The surface covered by the binder, a 93-residue minibinder, consists mostly of loops on a cupin type-1 domain-containing protein from Gammaproteobacteria. All structures and binding outcomes described here come from computational prediction rather than measurement.

Target sequence: MKKALIFLSLAGSFFFSFYSLNAAEMVDDFVVIQLDDIEWDENLNEVQRRVIYGDPDTEGLYIMRVRFWPGGSSLPHYHTQDRFVTVIEGTWHAGTDASHDMENTTAIPPGGFMIHPAGAVHYDGSRGGPVVVEIRGMGPVVTEYVDIVP

Starting binder sequence: NVEKAKKKAEKELKKLLKQVDDKNAKKIKKLFDKIMELIAKHFSPKDQQILLKMLYNTLKYIVDDDLPDDEAVKLMKEFLKFVESFAKKKNKN

In silico complex, binder last:
């Protein structure tokens, strides 16, 4: 029996659809994450990332924090989906080309917001002092690095 | 090498100290000296080079953009806290 009555209870198929919908509802309790609760790696990589909700490798919303060490920055890159960035701590410096020229950037203090469109090449980070941003987006997302073009 | 990185940071510090008033110059020098002491004491030569590059970049930013004295002091204090925090994590191994 291949009818759309499957949606009744043949039901098993329809049941699977309901389970898929339920799988999208993942938050069971209130969650509080303070700025100092995030533990960064014990290495001096200039850019570090911590996912605080979801998974950027799978379908659905993810939220992550990105930290730039003082004077540290990302190399030019783009993402395969839009990213929405809010500045949490420090002054974030954002460049919108492949130059990696940190002197040619927009300075965005805490509370500032920027959208990195899918496919748009950018680089960003700190010119001094620590910087933390929050990034939200829809997964799956891939990051691709490009050559520096002065 | 570490020695070259130290000299670059020291050169930028000299420029910064000429930009600020005497009171803030004294504060900044004190913060710089403490940062340098911690870097030398707690980190491998590889990590020292990385930290000194970050310090140079921070000093260059302050100098090139002629940041207000209080912001210069604030950034130096923040750099010290960063080095102190990272030194603490290393000591917990």
């Amino acid at each position: 029996m291949k009818k759309a009555l499957i949606f009744l209870s043949l039901a098993g198929s329809f049941f699977f659809s309901f389970y898929s919908l339920n799988a999208a509802e993942m938050v069971d309790d209130f969650v509080v994450i303070q700025l100092d609760d995030i533990e960064w790696d014990e290495n001096l990589n200039e850019v570090q990332r911590r996912v605080i909700y979801g998974d950027p490798d799978t379908e659905g919303l993810y939220i992550m924090r990105v930290r730039f060490w003082p004077g540290g920055s990302s190399l030019p890159h783009y993402h395969t989906q839009d990213r929405f960035v809010t500045v949490i701590e420090g002054t974030w410096h954002a460049g919108t080309d492949a130059s990696h020229d940190m002197e040619n950037t927009t300075a965005i203090p805490p509370g500032g917001f920027m959208i990195h469109p899918a496919g748009a090449v950018h680089y960003d980070g700190s010119r001094g002092g620590p910087v933390v941003v929050e990034i939200r987006g829809m997964g799956p997302v891939v990051t691709e690095y490009v050559d520096i073009v002065p | 090498n570490v020695e070259k990185a130290k000299k670059k940071a020291e050169k930028e510090l000299k420029k910064l100290l000429k930009q600020v008033d005497d009171k803030n110059a004294k504060k900044i020098k004190k913060l710089f000296d403490k940062i340098m002491e911690l870097i030398a004491k707690h980190f491998s030569p590889k990590d020292q080079q990385i930290l000194l590059k970050m310090l140079y970049n921070t000093l260059k930013y302050i100098v090139d953009d002629d940041l207000p004295d209080d912001e210069a002091v604030k950034l130096m204090k923040e750099f010290l806290k960063f080095v102190e925090s990272f030194a603490k994590k290393k000591n917990k191994n």

Binder helices 3 and 4 lie across the target's Leu44, Trp69 and Pro70, with charged target residues such as Glu42, Glu103 and Arg127 also at the interface. Each round modifies the current lead, initially the starting design, and is compared with it. Substitutions always refer to the binder.

Round 1 tests Y61H/F86K. Tyr61 on helix 3 rests against the target's Arg127, and Phe86 on helix 4 covers the target's Glu42, Asn43 and Leu44. The pair is expected to hurt binding and is dropped. The variant has no reliable placement on the target. A charge beside Leu44 may be costly, although the smaller ring at 61 could also contribute.

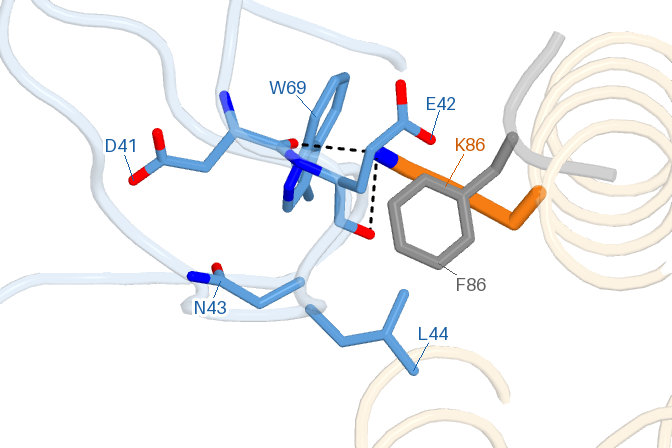
F86K near target Glu42, Asn43 and Leu44, with the old side chain in gray, the new one in orange and target residues in blue. In every panel, a dashed line is a polar contact in that particular model; the discussion ignores those that don't recur across predictions.

Round 2 introduces L51V/K89R, where Leu51 (helix 3) touches the target's Leu44 and Lys89 (helix 4) its Glu42. The score is essentially unchanged, so the starting design stays. Val51 still reaches Leu44 and Arg89 forms a salt bridge with Glu42, while the binder's Met54 loses the target's Pro70. These changes may offset one another or simply matter little.

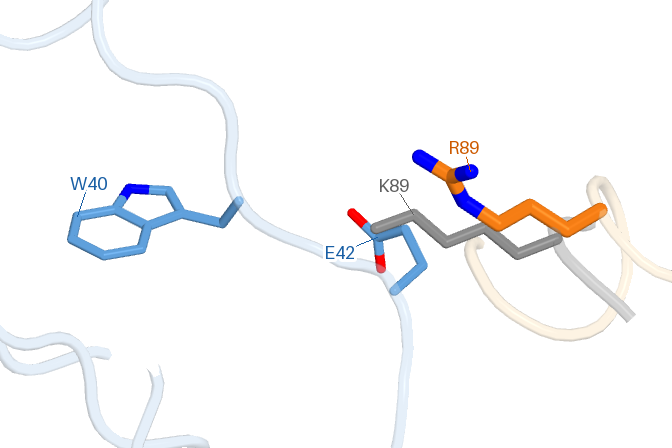
K89R beside target Trp40 and Glu42.

In round 3, D47E/F82M alters Asp47 (helix 3), which lies against the target's Leu44, and Phe82 (helix 4), which meets its Trp69 and Pro70. The result is a predicted gain, and the variant becomes the current lead. Both new side chains keep those partners. The binder's Met54 exchanges Pro70 for the target's Gly71, which the binder's Asn57 now also contacts. A flexible methionine may let the helices settle differently, but neither substitution is tested alone.

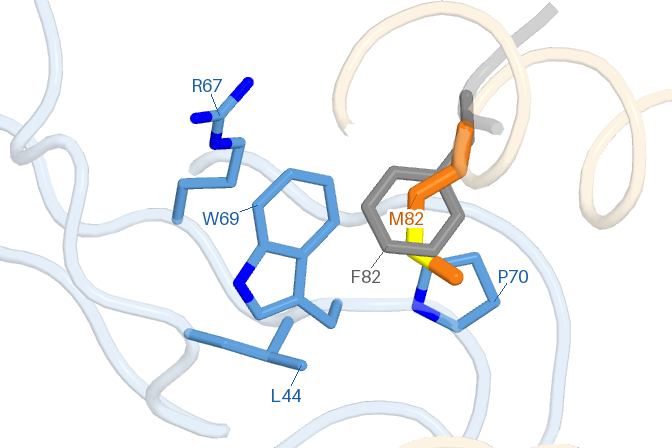
F82M with target Trp69 and Pro70.

Round 4 applies N57E/F86Y. Asn57 on helix 3 hydrogen-bonds to the backbone of the target's Gly71, and Phe86 now touches target Trp69 as well as Glu42, Asn43 and Leu44. Far inferior by the score, this variant is discarded. No dependable binding mode emerges. Glutamate cannot donate a hydrogen bond as asparagine can, and the tyrosine hydroxyl may be hard to accommodate, so either could be responsible.

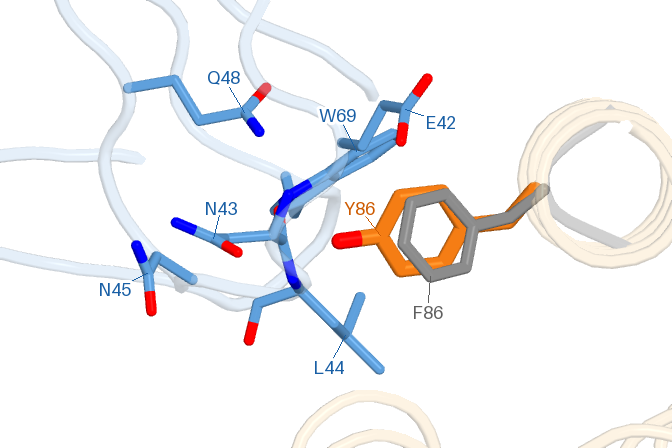
F86Y among target Asn43, Leu44 and Trp69.

Round 5 makes the single substitution F86I, replacing the same ring over the target's Glu42, Asn43, Leu44 and Trp69. It is expected to help binding and joins the current lead. Ile86 retains Asn43, Leu44 and Trp69 but not Glu42. A compact, branched hydrophobic side chain probably fits this patch better than a broad ring.

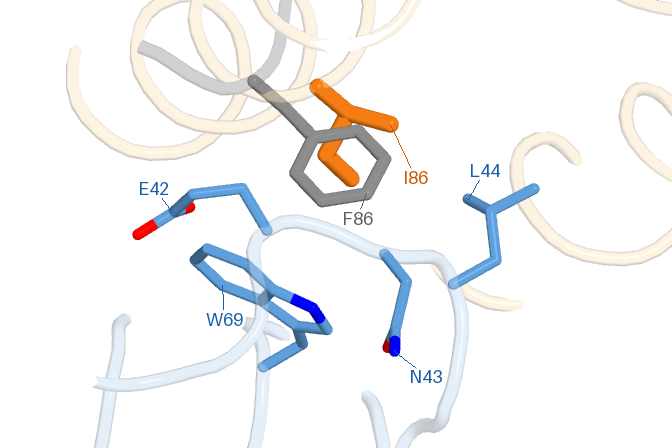
F86I against target Asn43, Leu44 and Trp69.

Round 6 examines I86M, exchanging the isoleucine that contacts target Asn43, Leu44 and Trp69. A predicted loss follows, and isoleucine stays. Met86 keeps Leu44 and Trp69 but misses Asn43, and the binder's neighboring Ser85 loses a hydrogen bond to target Glu42. Shape thus appears to matter in addition to hydrophobicity.

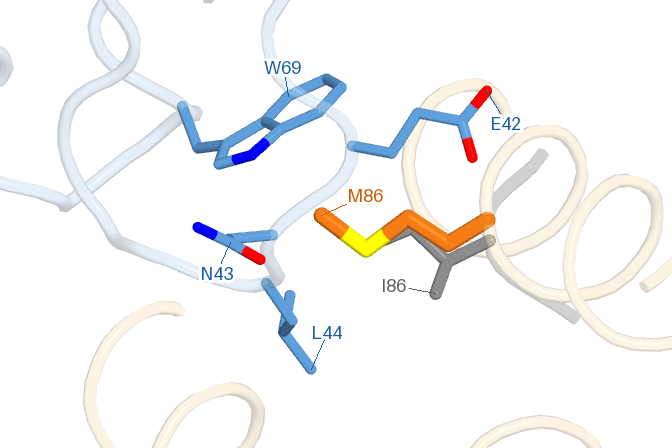
I86M beside target Asn43, Leu44 and Trp69.

Round 7 combines Y61Q/E78M. In the current lead, Tyr61 lies against the target's His93 and Arg127, and Glu78 (helix 4) against its Pro130. The predicted loss is large, and neither substitution is kept. The variant's position on the target is uncertain. Glutamine lacks the flat aromatic face suited to histidine and arginine, a plausible cause that cannot be separated from the change at 78.

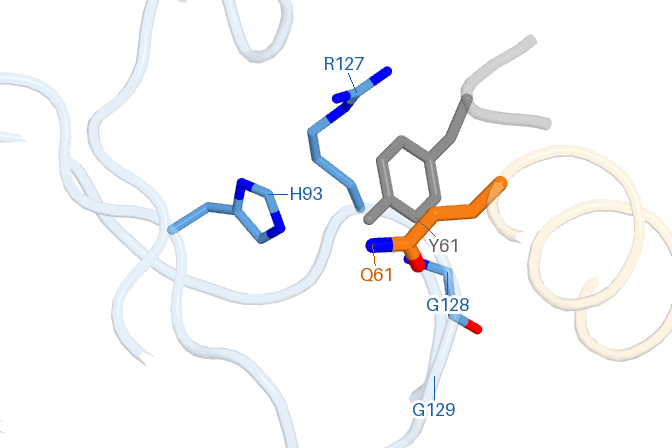
Y61Q near target His93 and Arg127.

Round 8 tries F43Y/F79K. The binder's Phe43, in a loop, has no consistent target contact, and Phe79 on helix 4 only grazes the target's Pro70. The pair is expected to hurt considerably and is set aside. No convincing complex is obtained, which such sparse contacts do not explain. One or both phenylalanines may support the binder's own fold.

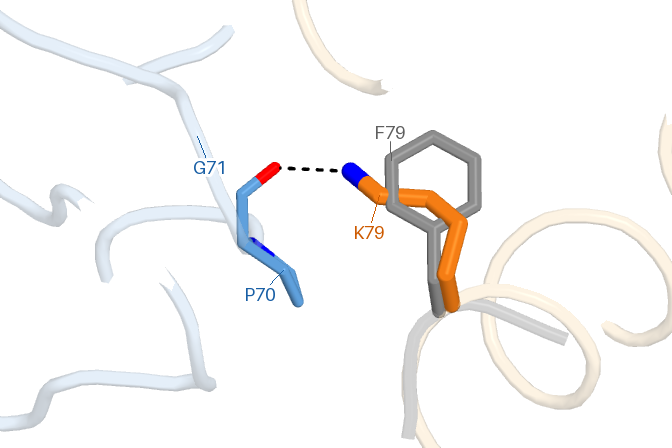
F79K near target Pro70 and Gly71.

In round 9, E78Q/I86M changes the glutamate on the target's Pro130 and the isoleucine on its Asn43, Leu44 and Trp69. The variant is markedly inferior by the score, leaving the current lead in place. Gln78 scarcely reaches Pro130, and Met86 again misses Asn43. The binder's Thr58 trades packing on target Gly128 for a hydrogen bond to the Gly129 backbone, while the binder-to-target pairs Lys60–Glu103 and Ser85–Glu42 break. Since I86M alone costs less, E78Q probably adds to the loss.

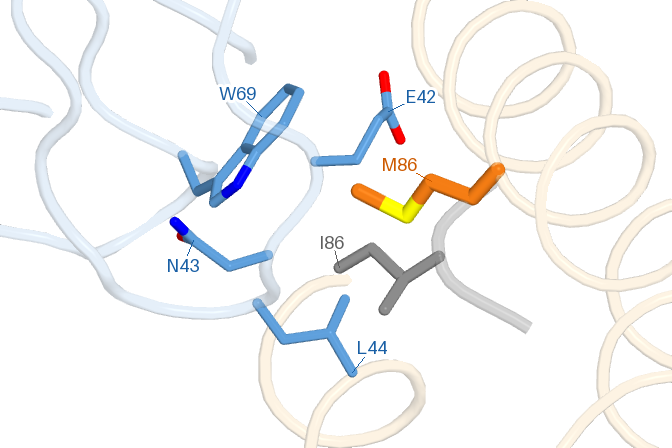
I86M with target Glu42, Asn43, Leu44 and Trp69.

Round 10 tests E47Y at a position that touches the target's Leu44. This brings a large predicted loss, and Glu47 is retained. The modelled complex is too uncertain to assign contacts. Because aspartate and glutamate are both accommodated here, the bulk of the ring or the removal of negative charge is a likely cause.

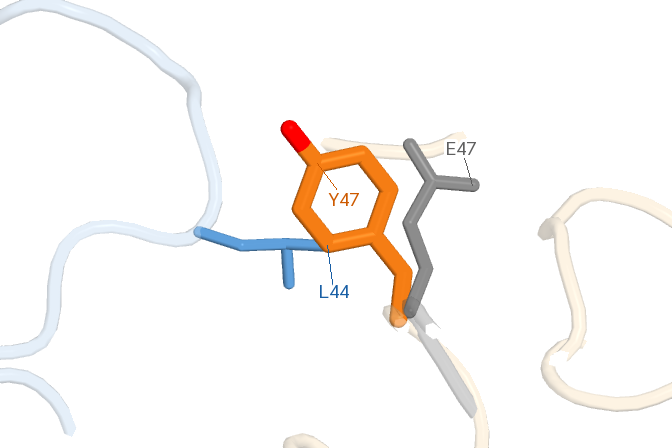
E47Y next to target Leu44.

Round 11 applies K60Y/D64K on helix 3. Lys60 forms a salt bridge with the target's Glu103, while Asp64 sits close to that same negative charge. By the score the pair is inferior, and it is not adopted. Tyr60 hydrogen-bonds to Glu103 and Lys64 takes over the salt bridge. However, the binder's Tyr61 leaves target His93 for Met102 and Glu103, and the Ser85–Glu42 and Ile86–Asn43 contacts with the target disappear. Better local charge pairing may come at the expense of the wider fit.

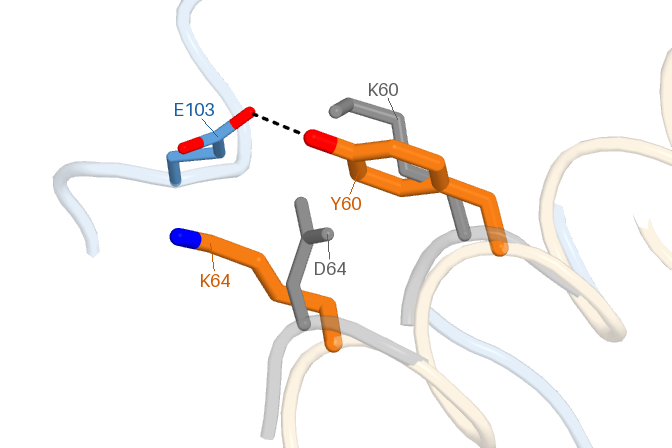
K60Y/D64K around target Glu103.

Round 12 introduces N57D/E78N, replacing the asparagine bonded to the target's Gly71 backbone and the glutamate on its Pro130. These substitutions are expected to hurt substantially and are dropped. The variant finds no well-defined placement. As in round 4, an acid at 57 removes a hydrogen-bond donor, but once more a second substitution prevents firm attribution.

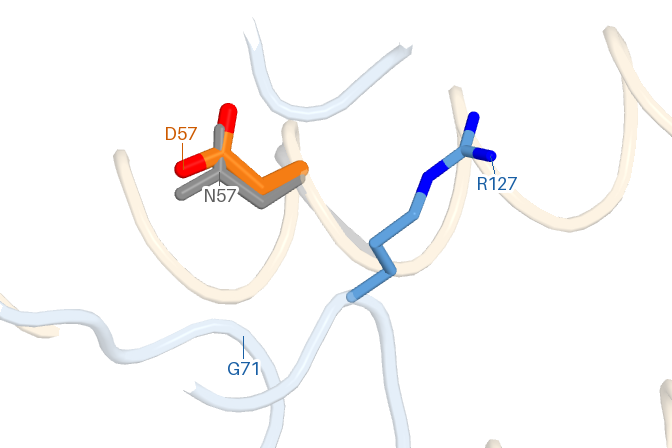
N57D near target Gly71 and Arg127.

Round 13 makes L51W, enlarging a side chain that contacts the target's Leu44. The outcome is a large predicted loss, so Leu51 remains. Trp51 still touches Leu44, but the binder's Glu78, Ser85 and Ile86 lose target Pro130, Glu42 and Asn43, respectively. The binder's Met82 gains Pro130 and its Thr58 bonds to the target's Gly129 backbone. The large indole probably displaces helix 4, a problem that leucine and valine would not pose.

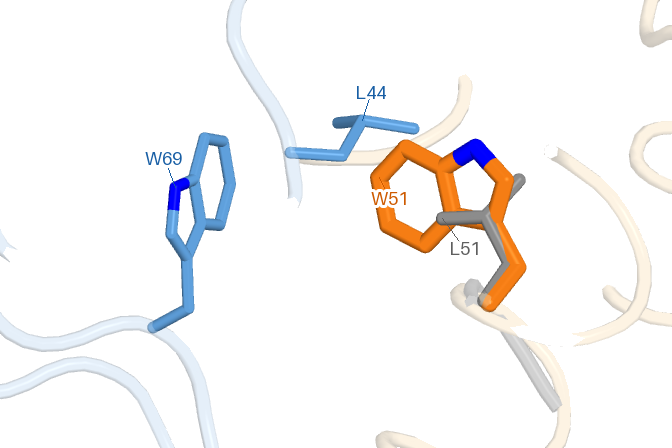
L51W with target Leu44 and Trp69.

Round 14 pairs D64K/M82F. Asp64 lies near the target's like-charged Glu103, and Met82 rests on its Trp69 and Pro70. The variant proves much inferior by the score and is discarded. Lys64 forms a salt bridge with Glu103 and Phe82 keeps both partners, but the binder's Asn57 no longer packs against target Gly71. That contact first appeared alongside Met82, suggesting that methionine permits it, although D64K may share in the loss.

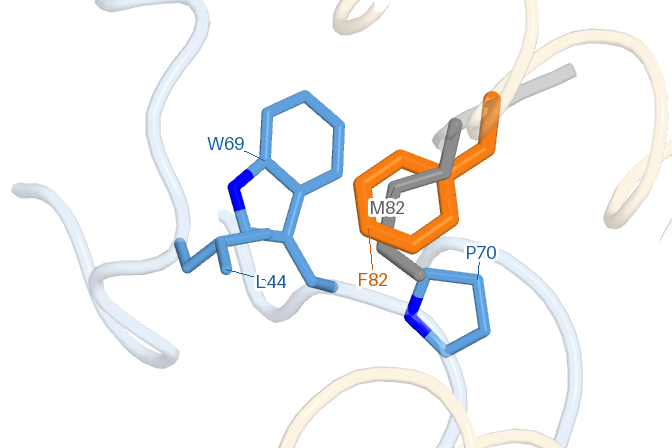
M82F against target Trp69 and Pro70.

Round 15 tests E47D/I50K, at two helix 3 positions that both touch the target's Leu44. A predicted gain makes this variant the current lead. Asp47 and Lys50 both keep that contact, so the contacts alone do not explain the result. Lysine may lay its hydrocarbon stem against Leu44 while leaving its charge in solvent, but its effect is not separated from the return to aspartate.

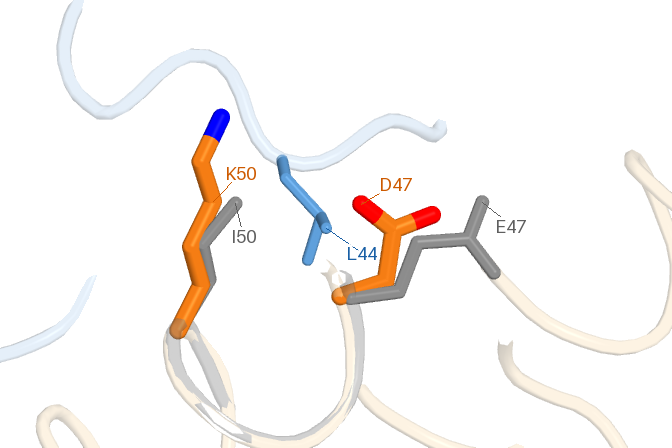
E47D/I50K beside target Leu44.

The round 15 variant is the best design overall. It differs from the start by I50K/F82M/F86I, is far superior to it by the score, and has a confidently predicted interface.

Final binder sequence: NVEKAKKKAEKELKKLLKQVDDKNAKKIKKLFDKIMELIAKHFSPKDQQKLLKMLYNTLKYIVDDDLPDDEAVKLMKEFLKMVESIAKKKNKN

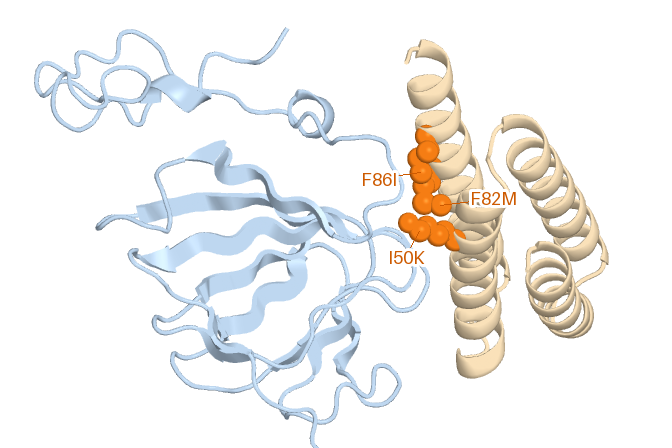
The whole final complex, with the target in pale blue, the binder in pale orange and side chains that differ from the start as orange spheres.

For this target, the predictions favor moderately sized hydrophobic side chains over its Leu44, Trp69 and Pro70. The clearest preference is isoleucine at binder position 86, accompanied by Leu51, Met54 and, on less direct evidence, Met82. The binder's Asp47 and Lys50 flank Leu44, and its Ser85 and Lys89 meet Glu42. Elsewhere, the favored design places Asn57 on target Gly71, Thr58 on Gly128, aromatic Tyr61 on His93 and Arg127, and Glu78 on Pro130, with salt bridges from binder Lys60 to Glu103 and from binder Asp65 to Arg127.

The predictions disfavor tyrosine at 47, tryptophan at 51 and methionine at 86. Acids at 57, lysine at 64 or 79, lysine or tyrosine at 86, and replacements of Tyr61 or Glu78 also accompany predicted losses, though only in paired substitutions. No variant that adds a salt bridge yields a predicted gain, so fitting these loops appears to matter more than adding charge pairs.